Nanobody variants against a DUF6974 domain-containing protein

Target, a DUF6974 domain-containing protein from Pseudomonadota: MSQLINYTTVAFTNEFVMNDFIKHCDDTSKVWGPAMKKRGLTRWVLTRIWNKGETFKVGILFEYDSKEAFEANMQYLAESFSNLPKTKELMMMAKVEGNRGITVLEV

Starting nanobody: QVQLVESGGGLVQAGDSLRLSCAASGRTSSIGISAWFRQAPGKEREFVAAILKSGGSTYYADSVRGRFTISKDNAKNTVNLRMNSLKSEDTAIYYCAALVPLGFTPDGGWDVKYYWGQGTQVTVSS

Modelled complex:
């Protein structure tokens, strides 16, 4: 069965905003992490992108065991983490690019 | 709708301090972020400082960190920028901005409406 993977990048204009976003994810992850895993999230990874020069960018990998898991998690996030005032305000200072793929080849 | 009026600009000497104020009116409860931007002659408008509605977190451009302080007074619906140790490079028109969230985007971001004041001139002579 196809696995769905979300590849999201978040670009900030300021290093301190980026670092505060990372901390905010960490501070709240004990709540949304288990909740998302119950809904079929299989892996979550946040990386600081280091090879793009003077940009302050993170990459976020979301792996789901089905399209239904992705949809359930999008609903959950919209009602929870994404609805937190601090999340909204930090994301207002960011450029977000989200990409969703269905796995067609795995080694 | 949000209306913003800046005040406090002027001509000062290098090393001086100056306090800018931004009075907000209208639907001020919708503001998620209050900010200051500036525009020097021949340059693009640049970010100076921001303060979040929630928790009051503050952020600064590298060029002003440690010298400028953004703060807000919720009772007066004002946002202030205290500028210490001014340099000639700080000469610019300073704009107050209010960022209002319009809605969540499919990519996980937010559409934002910017409201701007008319600007106040700050000139730092050497």
């Amino acid at each position: 069965m196809s696995q769905l993977i979300n590849y999201t990048t978040v670009a900030f204009t300021n290093e301190f905003v980026m670092n505060d976003f990372i901390k905010h994810c960490d501070d709240t992850s004990k709540v949304w992490g288990p909740a998302m895993k119950k809904r079929g999230l299989t892996r979550w990874v946040l990386t600081r992108i280091w090879n793009k020069g003077e940009t302050f960018k993170v990459g976020i990998l979301f792996e789901y065991d089905s399209k239904e898991a992705f949809e359930a998690n999008m609903q959950y996030l919209a009602e929870s983490f994404s609805n937190l005032p601090k999340t909204k305000e930090l994301m207002m200072m960011a450029k977000v690019e989200g990409n969703r793929g269905i796995t067609v080849l795995e080694v | 709708q949000v209306q913003l009026v800046e005040s406090g600009g002027g001509l000062v000497q290098a090393g001086d301090s100056l306090r800018l104020s931004c009075a907000a009116s209208g639907r001020t409860s919708s503001i998620g972020i209050s900010a200051w931007f500036r525009q020097a002659p021949g340059k693009e408008r640049e970010f100076v400082a921001a303060i979040l509605k929630s928790g009051g977190s503050t952020y600064y451009a590298d060029s002003v960190r440690g010298r400028f302080t953004i703060s807000k007074d919720n009772a007066k619906n004002t946002v202030n920028l205290r500028m210490n140790s001014l340099k000639s490079e700080d000469t610019a028109i300073y704009y107050c901005a209010a960022l209002v969230p319009l809605g969540f985007t499919p990519d996980g971001g937010w559409d934002v409406k910017y409201y701007w004041g008319q600007g106040t001139q700050v000139t730092v002579s050497s």

The site on the target is mostly helical. One face carries Phe16, Val17 and Asp20, a stretch from Ser82 to Met93 mixes charged residues with methionines, and a strand runs from Val96 to Arg100. The binder meets the helices with all three CDR loops and the strand with CDR3. Residues are numbered sequentially along each chain, without an antibody numbering scheme. All structures and effects on binding here come from computation, not experiment. Each variant is built on and compared with the reference, the best design so far.

The first variant, Y59T, changes the binder's Tyr59 in CDR2, which rests against the target's Phe16, Val17 and Met93 and hydrogen bonds to Asp20. Predicted binding is far weaker, and no reliable complex emerges. Threonine keeps a hydroxyl but is probably too short to deliver it to Asp20 or cover the hydrophobic patch.

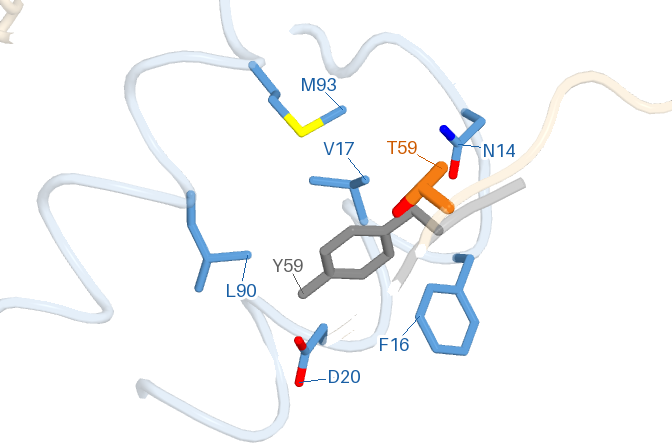
Y59T, with the old side chain in gray, the new one in orange and target residues including Phe16, Val17, Asp20 and Met93 in blue. Here and below, any dashes link polar atoms that lie close in one sampled model; some don't hold up in repeat predictions, and the text doesn't count them.

I33Q replaces a CDR1 isoleucine that lies against the target's Glu89, Met92 and Met93. It underperforms in silico. The binder shifts: Gln33 keeps Met93 and hydrogen bonds to the target's Thr13, while binder Ser54 loses its backbone bond to Glu89 and framework contacts rearrange. A polar amide seems a poor substitute for a hydrocarbon beside the methionines.

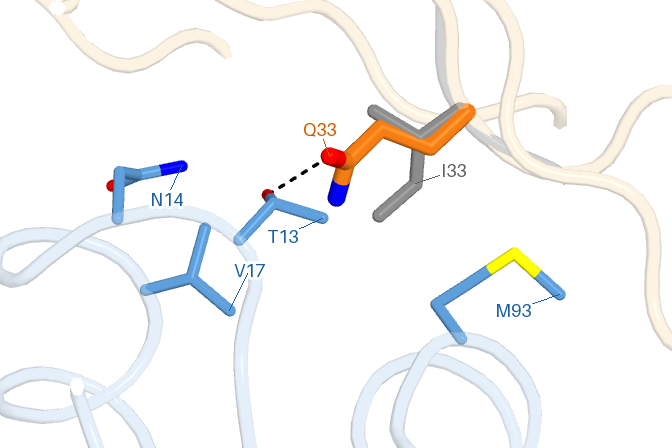
I33Q near target Thr13 and Met93, with the reference superimposed on the variant.

G32S in CDR1 comes together with P106D and G108D in CDR3. Gly32 only grazes the target's Glu89, Pro106 makes a backbone hydrogen bond to Arg100, and Gly108 brushes Met91 and Val96. Predicted binding is much stronger, and all three swaps enter the reference. Ser32 touches Met92, Asp106 keeps the backbone bond, and Asp108 forms a salt bridge with Arg100. Binder Asp107 also gains a backbone-to-backbone hydrogen bond with the target's Gly98. Better pairing with the strand and its arginine is a plausible cause, but no single swap can be credited.

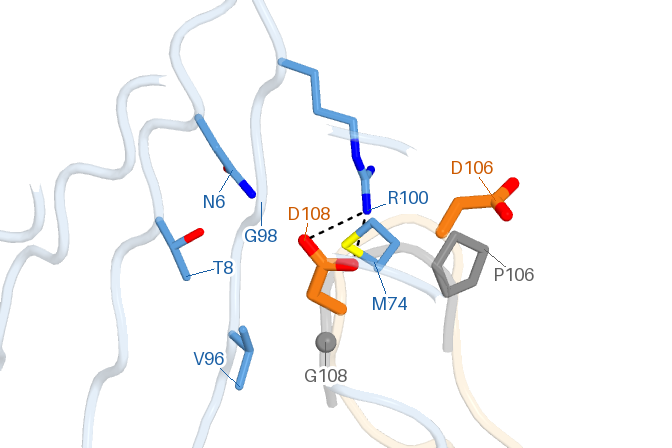
G108D and P106D near target Val96, Gly98 and Arg100.

I33P puts proline in place of the isoleucine that contacts the target's Glu89, Met92 and Met93. This variant underperforms badly in silico, and its position on the target is uncertain. Proline has less reach, lacks a backbone NH and restricts the loop, any of which could spoil the fit.

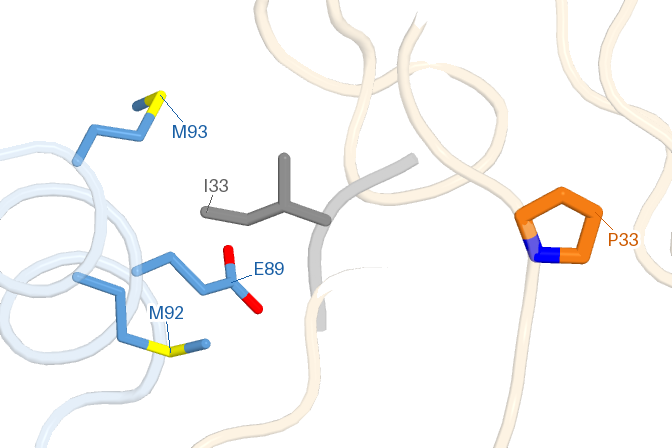
I33P superimposed on the reference pose, near target Glu89, Met92 and Met93.

S32Y, L52R and P101Y alter one residue in each CDR. In the reference, Ser32 touches the target's Met92, Leu52 touches Glu89 and Met93, and Pro101 touches Lys88 and Met92. The combination has far weaker predicted binding and no dependable placement. Three larger side chains may crowd the same helix, though this variant cannot apportion the blame.

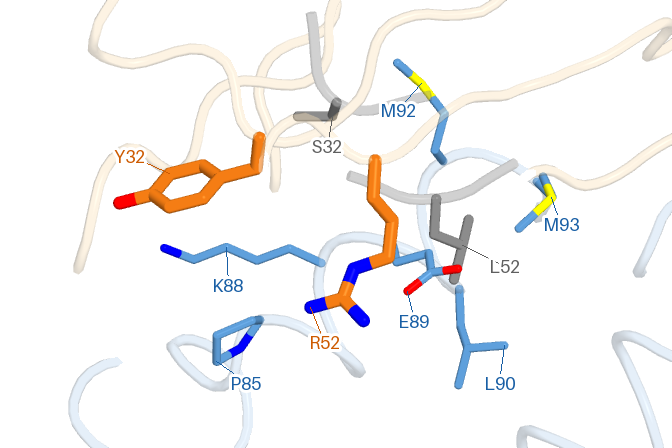
L52R and S32Y near target Lys88, Glu89, Met92 and Met93.

Y59F removes just the hydroxyl from the binder's Tyr59, the group bonded to the target's Asp20, leaving the ring that covers Phe16, Val17 and Met93. Predicted binding drops sharply, and the complex cannot be modelled with confidence. Taken with Y59T, this suggests that the position needs both the ring and a hydroxyl at its tip.

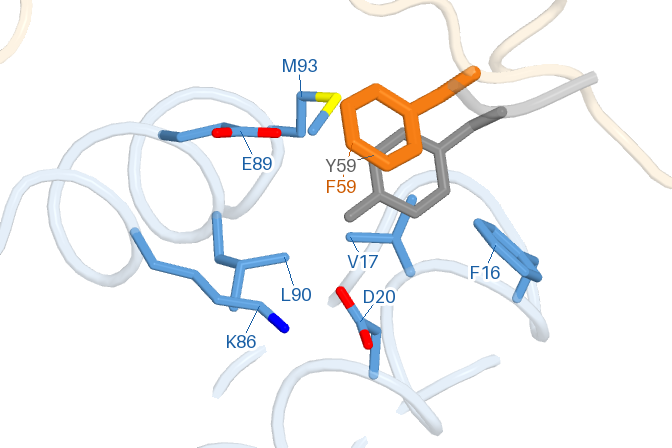
Y59F near target Phe16, Val17, Asp20 and Met93.

The next variant combines L52H and S54Y in CDR2 with D107H in CDR3. Leu52 sits against the target's Glu89 and Met93, Ser54 hydrogen bonds to Glu89 through backbone and side chain, and Asp107 touches Glu97 and pairs with the Gly98 backbone. In silico it underperforms by a wide margin, with no trustworthy binding mode. Bulky rings may disrupt the close fit around Glu89, but the three effects cannot be separated.

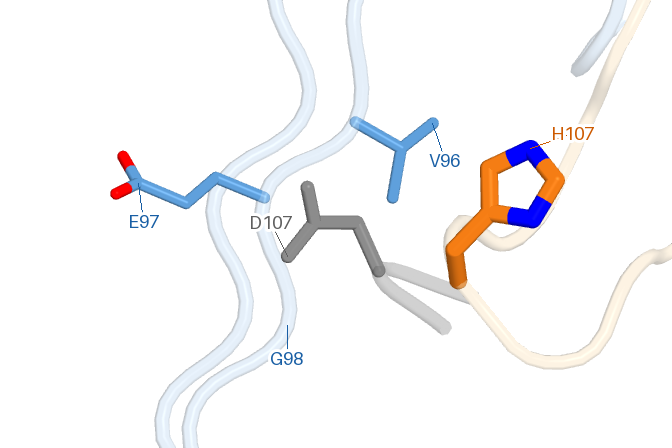
D107H superimposed on the reference pose, near target Val96, Glu97 and Gly98.

W110Y changes the CDR3 tryptophan that leans on the target's Lys88 and Met92. Predicted binding is weaker. Tyr110 keeps both contacts and adds Met91, while binder Pro101 loses Lys88. These contacts do not clearly explain the decline, though a hydroxyl may be unwelcome among the methionines.

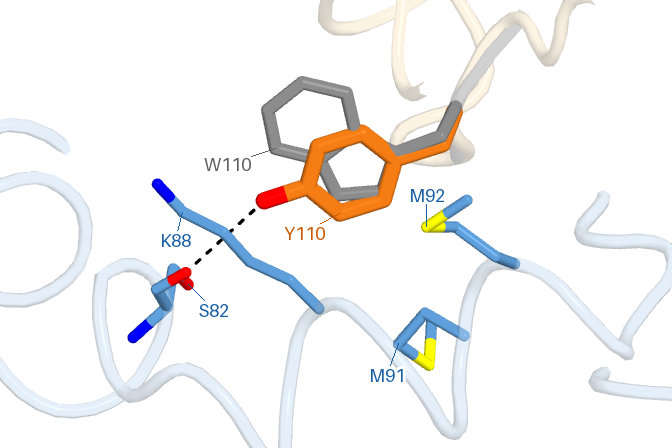
W110Y near target Lys88, Met91 and Met92.

S57D adds a negative charge to CDR2, where Ser57 makes only glancing contact with the target's Asp20 and Lys86. Predicted binding is essentially unchanged, and the reference keeps serine. Asp57 forms a salt bridge with Lys86 but also sits near Asp20, so attraction and repulsion may cancel.

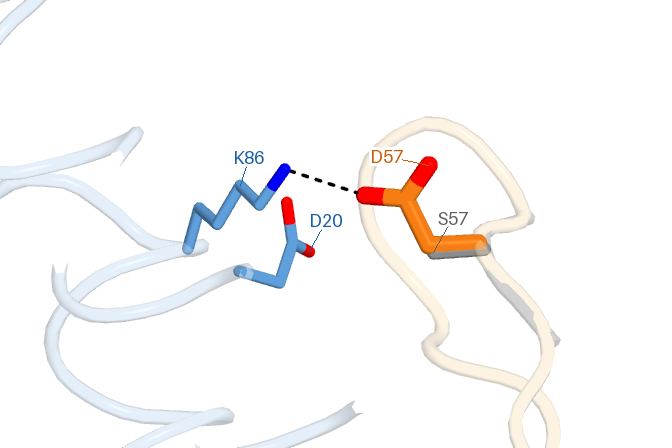
S57D near target Asp20 and Lys86.

P101Y, now on its own, replaces the CDR3 proline touching the target's Lys88 and Met92. The variant underperforms heavily in silico. Tyr101 touches the same residues, but the rest of the loop adjusts: binder Trp110 trades Met92 for Met91, and the salt bridge to Arg100 passes from Asp108 to Asp107. Proline probably holds CDR3 in a shape that suits the site.

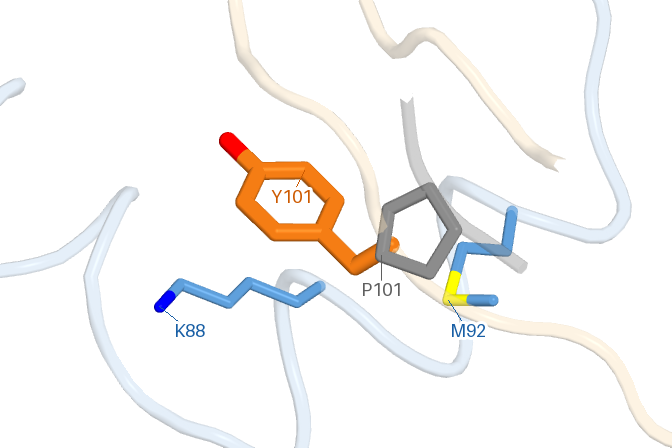
P101Y near target Lys88 and Met92.

S32Y is also tried alone, enlarging the CDR1 serine that touches the target's Met92. The result is much weaker predicted binding. Tyr32 reaches Lys88 and Glu89 as well as Met92, while binder Pro101 loses Lys88, so the ring may be intruding on space that CDR3 uses. Either this swap or P101Y is thus enough for a large loss without L52R.

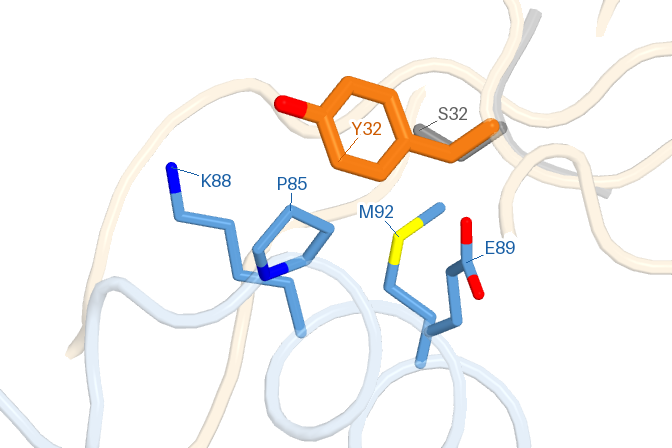
S32Y near target Pro85, Lys88, Glu89 and Met92.

W110E puts an acid in place of the binder's tryptophan on the target's Lys88 and Met92. Predicted binding falls steeply, and no convincing arrangement of the two proteins is found. Glutamate could in principle pair with Lys88, but burying a charge against methionines likely costs more than that would return.

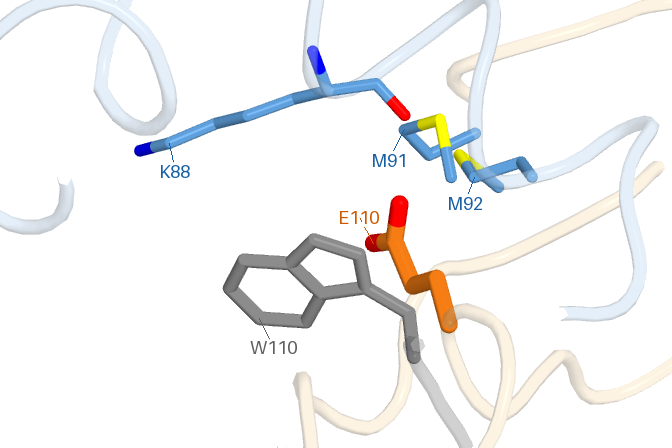
W110E near target Lys88, Met91 and Met92.

D107R reverses the charge of the CDR3 aspartate that touches the target's Glu97 and bonds to the Gly98 backbone. It performs on a par with the reference in silico and is not kept. Arg107 preserves the backbone bond, and binder Asp106 takes over the Arg100 salt bridge from Asp108. Position 107 appears to contribute mainly through its backbone, with a choice of nearby acids able to serve the target's arginine.

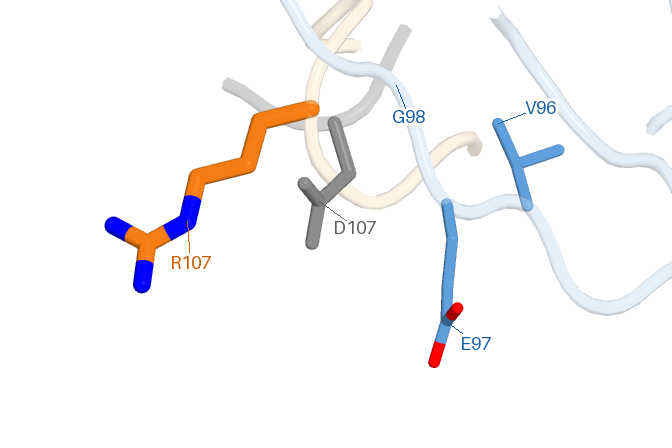
D107R near target Val96, Glu97 and Gly98.

W110I gives the binder a branched aliphatic side chain where tryptophan meets the target's Lys88 and Met92. This variant outperforms in silico and becomes the reference. Ile110 keeps both contacts and adds Met91, while binder Pro101 loses Lys88. Tyrosine showed the same pattern, so the contacts alone do not account for the gain. A compact, wholly nonpolar side chain probably fits best among the methionines and the hydrocarbon stem of the lysine.

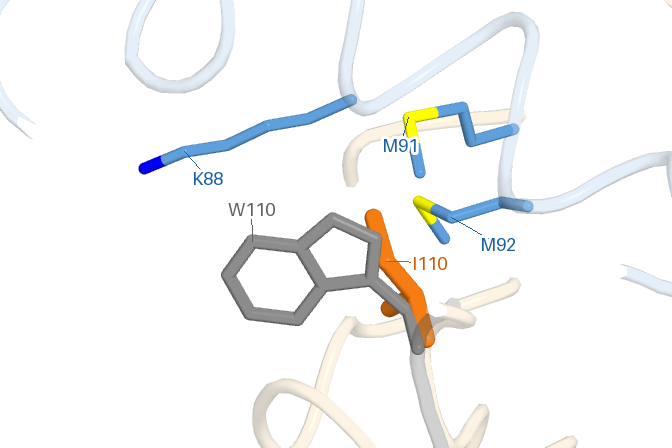
W110I near target Lys88, Met91 and Met92.

G55D adds an acid at a CDR2 glycine that has no lasting contact with the target. Predicted binding is stronger, and the swap joins the reference. Asp55 lies along the target's Lys86 and forms a salt bridge with it, though the like-charged Glu89 is close. Binder Leu52 and Ser57 now engage Lys86 too, and the backbone of binder Lys53 bonds to Glu89. This wider network may be why an aspartate helps here when it made no difference at 57.

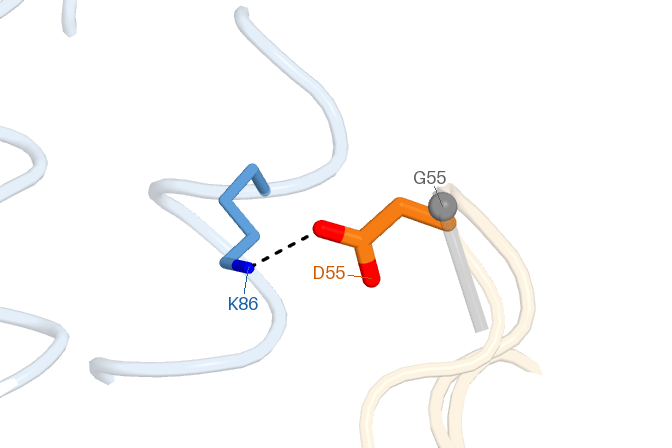
G55D near target Lys86.

L52V shortens the CDR2 leucine that now contacts the target's Lys86, Glu89 and Met93. It underperforms severely in silico. Val52 touches the target's Ser80 instead, and binder Ile110 loses Lys88. Valine presumably lacks the reach to hold CDR2 in place against the helix.

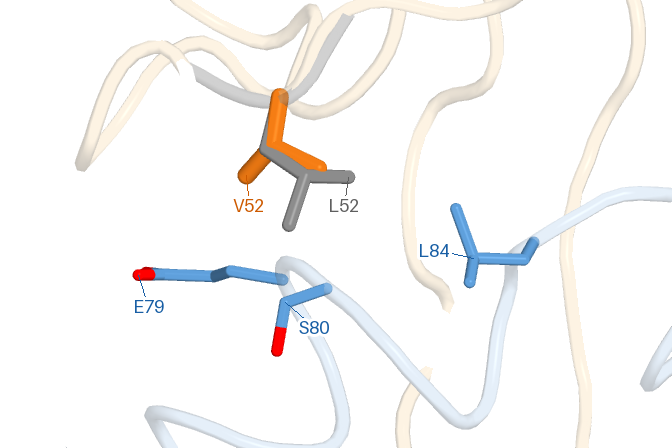
L52V near target Glu79, Ser80 and Leu84, with the reference superimposed on the variant.

The best design overall carries G32S, G55D, P106D, G108D and W110I. Its modelled interface is confident, and its predicted binding is far stronger than that of the starting nanobody.

Final sequence: QVQLVESGGGLVQAGDSLRLSCAASGRTSSISISAWFRQAPGKEREFVAAILKSDGSTYYADSVRGRFTISKDNAKNTVNLRMNSLKSEDTAIYYCAALVPLGFTDDDGIDVKYYWGQGTQVTVSS

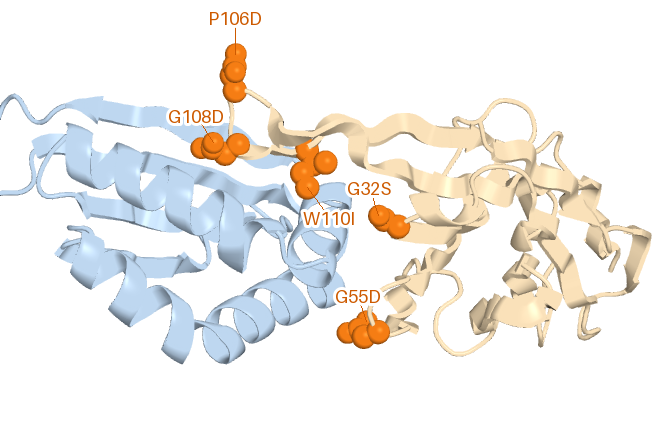
The final complex, with the target in pale blue, the binder in pale orange and side chains that differ from the start as orange spheres.

For this target, the predictions favor nonpolar cover over Met91, Met92 and Met93, supplied by the binder's Ile33, Leu52 and Ile110. They favor tyrosine at binder position 59, with its ring on the target's Phe16 and Val17 and its hydroxyl on Asp20. A small residue at 32 and proline at 101 suit the space beside the target's Met92. Around this core, the best design pairs Asp55 with the target's Lys86, directs CDR2 hydrogen bonds to Glu89, and meets the strand with an acid near Arg100 and a backbone bond from position 107 to Gly98. That position tolerates either charge.

The predictions disfavor tyrosine at binder positions 32 and 101, glutamine or proline at 33, a shorter side chain at 52, polar or charged tips at 110, and loss of either the ring or the hydroxyl at 59. An extra contact or salt bridge is no guarantee of stronger predicted binding, so each is best judged together with what happens to its neighbors.